The target is a PqqD family protein from Bacillota, or possibly one domain of it. The site spans several strands, the neighbouring helices and nearby loops, and the binder is a 122-residue nanobody.

Target sequence: MKYKLSSNLNISKTDDGGSIVLNSNDGQYYHLDQLTTNFLNLLIEGVSFEEFCKNISISYSVKLSQVMEDYKEILEKLQKLQILEVDK

Starting nanobody: QVQLQESGGGLVQAGGSLRLSCAVSGSSVSDLNVGWYRQAPGKQREFVASITSDGSTRYRDSVKGRFTISRDNAKNTVYLQMNSLKPEDTAVYYCNAYRAPTRPSDVSPLYWGQGTQVTVSS

The predicted pose of the binder on its target:
Amino acid sequence: MKYKLSSNLNISKTDDGGSIVLNSNDGQYYHLDQLTTNFLNLLIEGVSFEEFCKNISISYSVKLSQVMEDYKEILEKLQKLQILEVDK
Amino acid sequence: QVQLQESGGGLVQAGGSLRLSCAVSGSSVSDLNVGWYRQAPGKQREFVASITSDGSTRYRDSVKGRFTISRDNAKNTVYLQMNSLKPEDTAVYYCNAYRAPTRPSDVSPLYWGQGTQVTVSS
Repeated sequence: MKYKLSSNLNISKTDDGGSIVLNSNDGQYYHLDQLTTNFLNLLIEGVSFEEFCKNISISYSVKLSQVMEDYKEILEKLQKLQILEVDK
Repeated sequence: QVQLQESGGGLVQAGGSLRLSCAVSGSSVSDLNVGWYRQAPGKQREFVASITSDGSTRYRDSVKGRFTISRDNAKNTVYLQMNSLKPEDTAVYYCNAYRAPTRPSDVSPLYWGQGTQVTVSS
């Protein structure tokens, strides 16, 4: 599964490594923390959800099932907020 | 819904001081990460300072040593003390806030105030 940024976004990086996102479709501003910003960036660069979660699990010594559960919630939220879309 | 109202802007001579206030309603300020941004005419809005719910602070390099962000939980207000003001500090100053995450990764609504004008004359 590949992902892309939705159209009509304005994204600015914050000093803490996170992001401010304006979705001009609904006029809403959102804050993404550093981990969510990294997740978003890696997905749109073509890293798969499973590959990302495996890397996090190894890097932080956290069970893969817990990582996948946490990031599945974030992925669903990003899609519901029209920040991220499935590509193809 | 979190609402933010800035105050304390005005006209000041170079070298002077102002204290901006960001009054918060709809949430305890202790649950928020709060930032100050500024925008001069014809320029992009830029980061100035922030304070997290746990009290950590960050500053834009050009204001370090001159500006101090602080929080008063009893008054539910965040302050920006601006000392040694320069004409280049002239801008509309905005506060923003989002709820401090209770999870390792999160996406949060970001709230903005209406802004307060700061004008520094030479």

Numbering runs sequentially along each chain and follows no antibody scheme. All structures and binding effects here are model predictions, so experiments might show something different.

In the starting design, CDR3 makes most of the contacts. Its Ser108 and Leu110 pair backbone to backbone with target strand residues His31 and Tyr29, while the stretch from Arg103 to Val107 meets the helices. Framework residues Tyr37, Phe47 and Trp112 rest on target Ile20, Asp15 and Tyr29 respectively, and Arg58 of CDR2 reaches target Asp15 and Asp16.

## Design 1: position 98

Tryptophan in place of Tyr98, in CDR3, ranks far worse than the start. The tyrosine lies against target His31 and hydrogen bonds to it, whereas the tryptophan design cannot be placed reliably on the target. The double ring may be too bulky here.

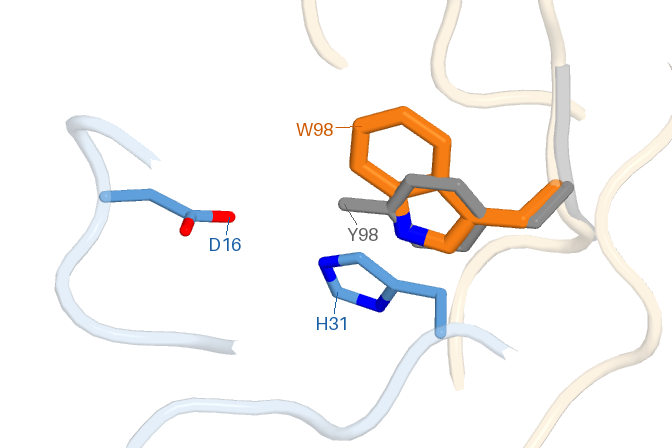
Tryptophan (orange) in place of Tyr98 (gray), with target Asp16 and His31 in blue. In every panel, a dashed line is a polar contact in that particular model; the discussion ignores those that don't recur across predictions.

## Design 2: position 106

Glutamate in place of Asp106 is predicted to be harmless, but brings no gain. The aspartate forms a salt bridge with target Lys77, and its backbone hydrogen bonds to target Asp33 and Thr36. Glutamate loses the bridge, keeps those bonds and adds one to the Asp33 backbone, perhaps an even trade. Asp106 stays.

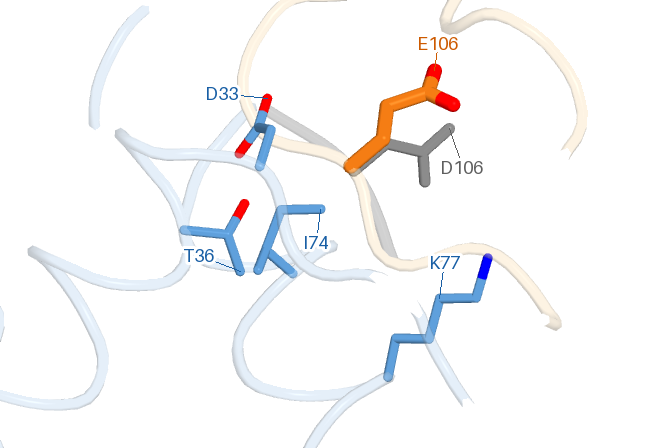
Glutamate in place of Asp106, with target Asp33, Thr36 and Lys77.

## Design 3: position 98

With histidine in place of Tyr98, the design ranks about level with the start. The smaller ring still leans on target His31 but makes no hydrogen bond, suggesting that ring contact may matter more than the bond. The start remains the best design so far.

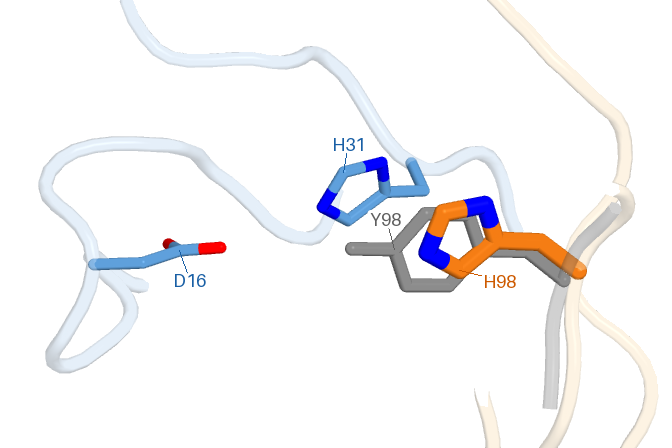
Histidine in place of Tyr98, beside target Asp16 and His31.

## Design 4: position 103

Lysine in place of Arg103 leaves the prediction essentially unchanged and is not kept. The salt bridge from arginine to target Glu73 disappears, and lysine only grazes target Asp33. That bridge probably contributes little, as is common for charge pairs that compete with water.

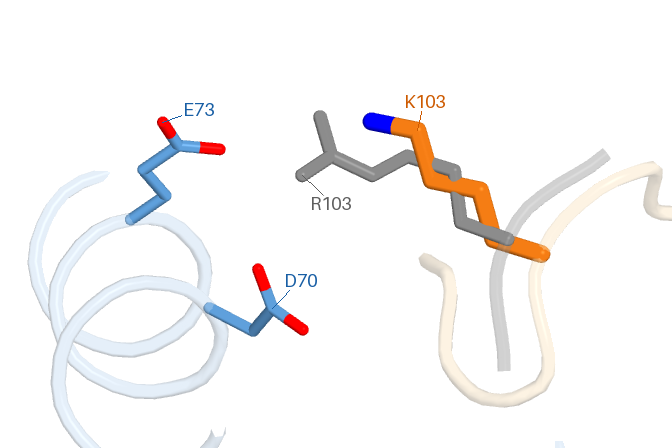
Lysine in place of Arg103, with target Asp70 and Glu73.

## Design 5: position 107

Methionine in place of Val107 is a large predicted loss. Valine nestles among target Tyr30, Leu32 and Leu78, a hydrophobic patch where strand meets helix. With methionine, no dependable binding arrangement emerges. It is hydrophobic too, so its longer, unbranched shape is the likely problem.

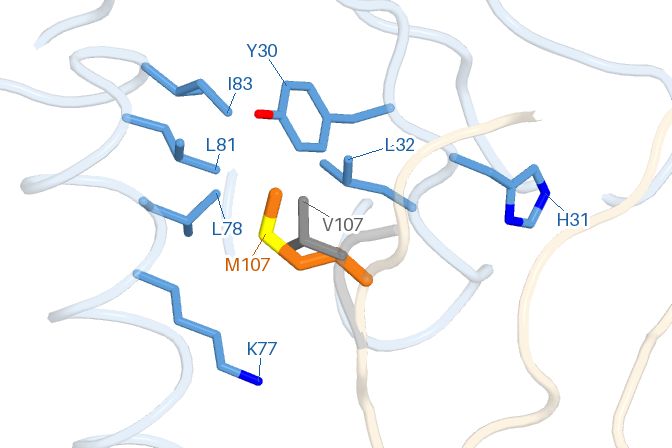
Methionine in place of Val107, among target Tyr30, Leu32, Leu78 and Leu81.

## Design 6: position 105

Alanine in place of Ser105 comes out far ahead in the prediction and gives the best design so far. Both residues sit against Tyr71 on a target helix, so no new contact explains the gain. Plausibly, removing the hydroxyl avoids the cost of pressing a polar group against a largely nonpolar surface. Ala105 is carried forward.

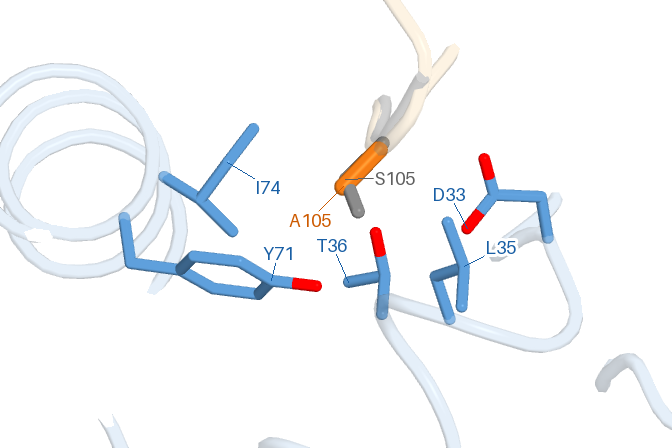
Alanine in place of Ser105, with target Leu35, Tyr71 and Ile74.

## Design 7: positions 105 and 110

Glycine in place of Ala105, together with asparagine in place of Leu110, ranks far worse than the best design so far. Glycine gives up the contact with target Tyr71 and makes a backbone hydrogen bond to target Asp33. Asparagine keeps the strand pairing and touches target His31, but no longer reaches target Ile20. The salt bridge from binder Asp106 to target Lys77 also goes. Both swaps remove nonpolar surface, and either could be responsible.

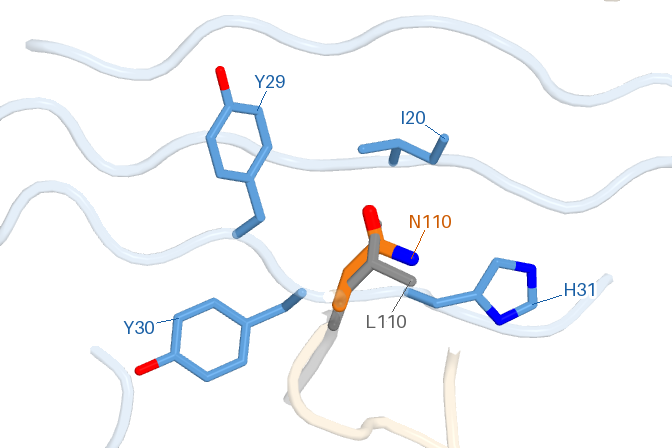
Asparagine in place of Leu110, with target Ile20, Tyr29, Tyr30 and His31.

## Design 8: position 98

Leucine in place of Tyr98 is predicted to be very harmful. The modelled complex becomes too uncertain to show what replaces tyrosine's contact with target His31. A branched aliphatic side chain may be a poor substitute for a flat ring with a polar edge.

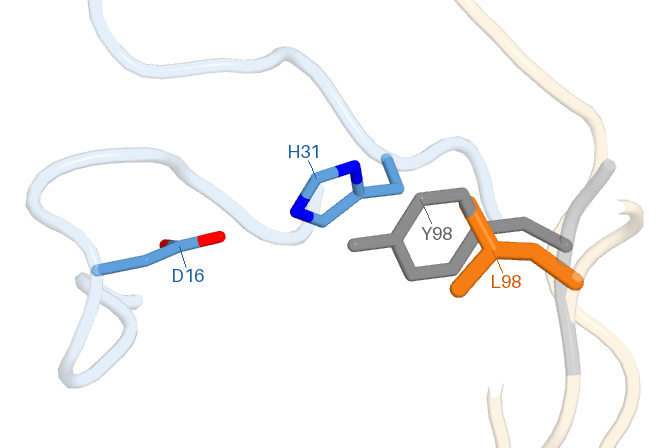
Leucine in place of Tyr98, near target Asp16 and His31.

## Design 9: position 107

Threonine in place of Val107 falls far behind in the prediction. In the best design so far, valine touches target Tyr30, Leu32, Leu78 and Leu81, and its backbone hydrogen bonds to target Lys77. The threonine design finds no convincing placement. Threonine has nearly valine's shape, with a hydroxyl replacing a methyl, so this patch appears to reject polarity as well as extra length.

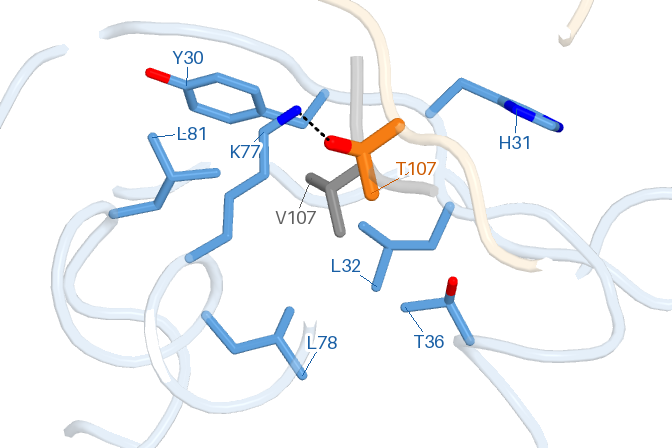
Threonine in place of Val107, with target Tyr30, Leu32, Lys77, Leu78 and Leu81.

## Design 10: position 98

Histidine in place of Tyr98, now alongside Ala105, ranks about the same as the best design so far. This time it retains both the packing and the hydrogen bond with target His31, which binder Leu110 now touches as well. A single polar aromatic ring again seems sufficient, but with no gain, Tyr98 stays.

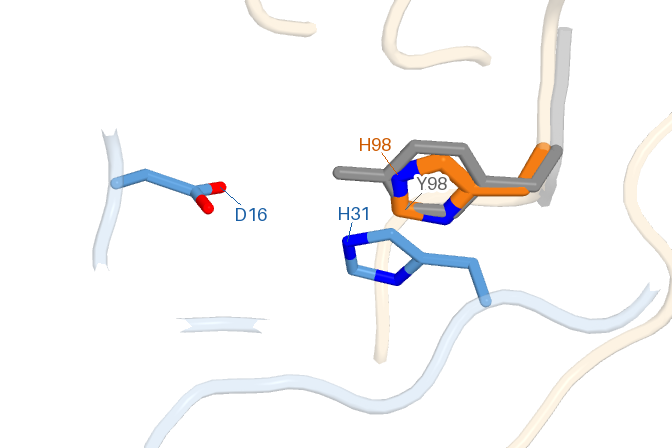
Histidine in place of Tyr98, with target Asp16 and His31.

## Design 11: positions 108 and 109

Glutamine in place of Ser108 and valine in place of Pro109 together give a predicted gain. Position 108 keeps its backbone pairing with target His31. Proline only brushes target Gln28, Tyr29 and Tyr30, whereas valine settles against Tyr30, although binder Asp106 loses its bond to the backbone of target Asp33. Valine's packing and its preference for strands could explain the gain, but neither swap is tested alone. Both are carried forward with Ala105.

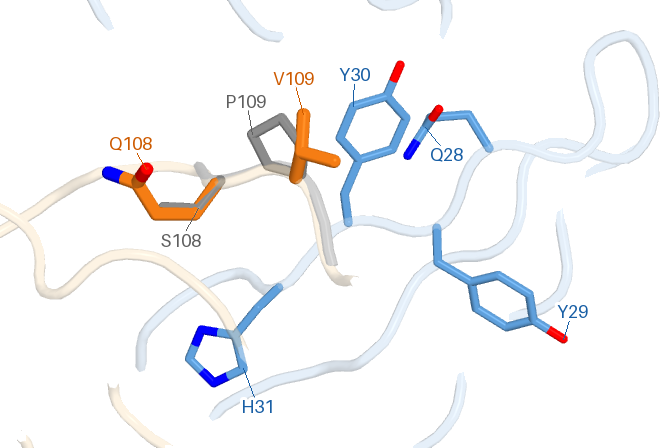
Glutamine in place of Ser108 and valine in place of Pro109, along target Gln28 to His31.

## Design 12: positions 98 and 108

Arginine in place of Tyr98, combined with threonine in place of Gln108, is expected to hurt badly. Both positions keep their contacts with target His31. Elsewhere, binder Asp106 regains its bond to the backbone of target Asp33, while binder Arg58 loses target Asp16 and binder Val107 loses target Leu81. The nanobody may sit less snugly, but the contacts do not show which swap is responsible.

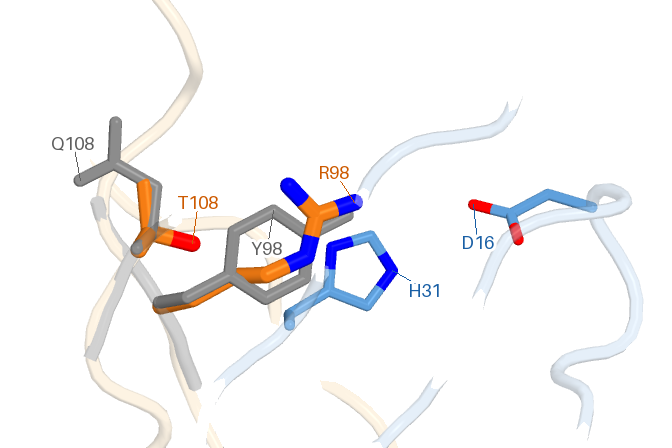
Arginine in place of Tyr98 and threonine in place of Gln108, with target Asp16 and His31.

## Design 13: position 106

Glutamate in place of Asp106, tried on the updated loop, ranks worse. As before, it trades the salt bridge with target Lys77 for a bond to the backbone of target Asp33. Binder Arg58 also gains contact with target Asp15. The same swap is neutral in the starting design, so the altered loop may be less tolerant of a long side chain.

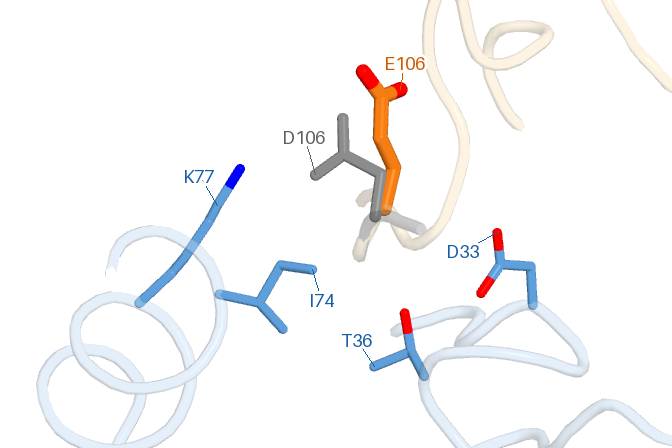
Glutamate in place of Asp106, near target Asp33, Thr36, Ile74 and Lys77.

## Design 14: position 108

Leucine in place of Gln108 comes out behind in the prediction. The backbone pairing with target His31 is unchanged, so the contacts offer no explanation. The side chain may face water, where a polar amide would be more comfortable.

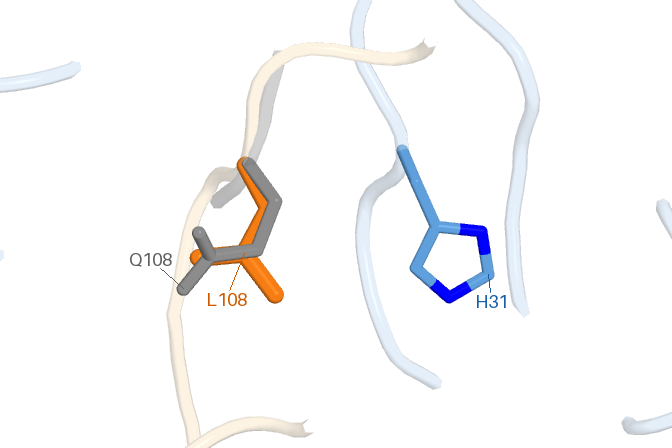
Leucine in place of Gln108, beside target His31.

## Design 15: position 106

Serine in place of Asp106 is predicted to be helpful and joins the best design so far. It gives up the salt bridge with target Lys77, keeps the hydrogen bonds to target Asp33 and Thr36, and adds one to the Asp33 backbone. Binder Ala105 now also reaches target Ile74. Glutamate makes the same bonds without a gain, so serine's small size or lack of charge may be what lets the loop settle against the helix.

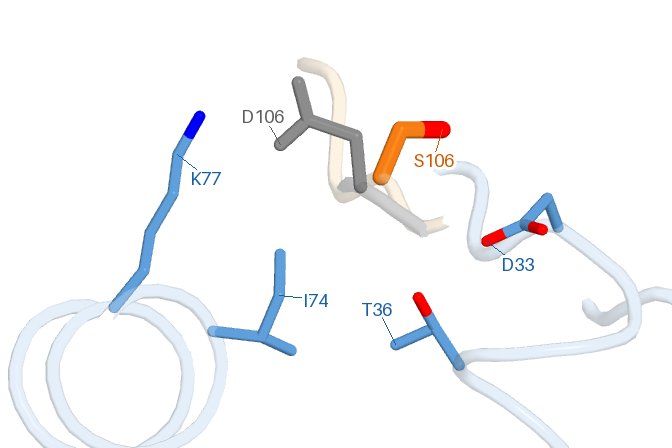
Serine in place of Asp106, with target Asp33, Thr36, Ile74 and Lys77.

## Design 16: position 110

Phenylalanine in place of Leu110 brings a large predicted loss. It keeps leucine's strand pairing and its contacts with target Ile20, Tyr29 and Tyr30, and adds target His31. Meanwhile, binder Arg58 loses touch with target Asp16. The rigid ring may fit only by displacing other parts of the interface.

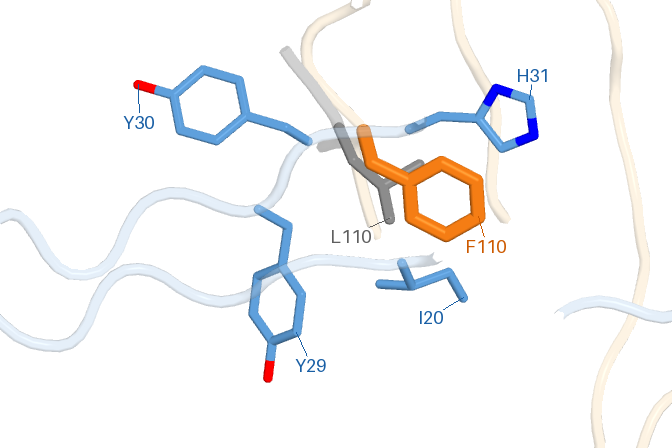
Phenylalanine in place of Leu110, with target Ile20, Tyr29, Tyr30 and His31.

## Design 17: position 110

Tryptophan in place of Leu110 ranks far worse than the best design so far. It retains leucine's contacts and extends to target Thr14 and His31, so lost contacts cannot explain the result. As with phenylalanine, a larger side chain may touch more of the target while fitting it less well.

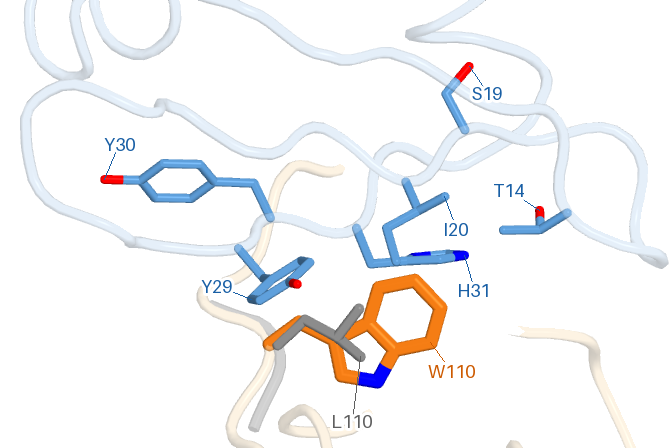
Tryptophan in place of Leu110, with target Thr14, Ile20, Tyr29, Tyr30 and His31.

## The final design and what the target wants

Design 15 is the best overall and ranks far better than the start, with a confidently predicted interface. It carries alanine in place of Ser105, serine in place of Asp106, glutamine in place of Ser108 and valine in place of Pro109.

Final nanobody: QVQLQESGGGLVQAGGSLRLSCAVSGSSVSDLNVGWYRQAPGKQREFVASITSDGSTRYRDSVKGRFTISRDNAKNTVYLQMNSLKPEDTAVYYCNAYRAPTRPASVQVLYWGQGTQVTVSS

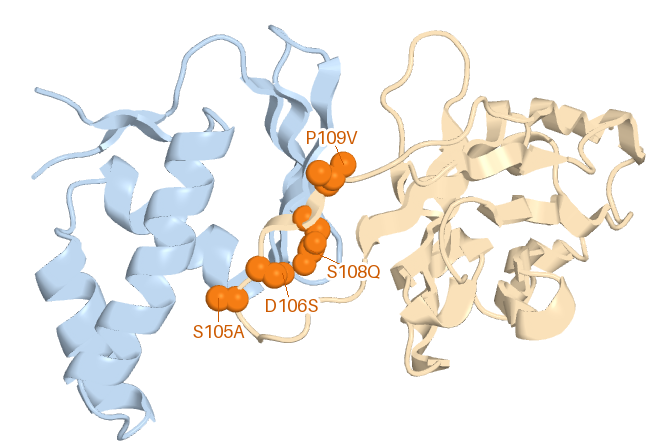
The final complex, with the target in pale blue, the binder in pale orange and the side chains that differ from the start as orange spheres.

The predictions favor a CDR3 that pairs its backbone with target Tyr29 and His31 and presents closely fitting side chains along that strand. Binder positions 98, 107 and 110 appear to carry the interface. The preferred residues are a single polar aromatic ring, tyrosine or histidine, at 98 against target His31, valine at 107 in the patch around target Leu32 and Leu78, and leucine at 110 over target Ile20.

Around these, the predictions favor alanine at 105 against target Tyr71 and Ile74, a small neutral serine at 106, and glutamine at 108 paired with valine at 109. The salt bridges to target Glu73 and Lys77 each appear dispensable.

The predictions argue against tryptophan or leucine at 98, a longer or polar side chain at 107, leucine at 108, aromatic bulk at 110 and, in the updated loop, glutamate at 106. Glycine at 105 with asparagine at 110, and arginine at 98 with threonine at 108, are disfavored as pairs. At this site, predicted binding seems to depend more on matching size and polarity than on adding contacts.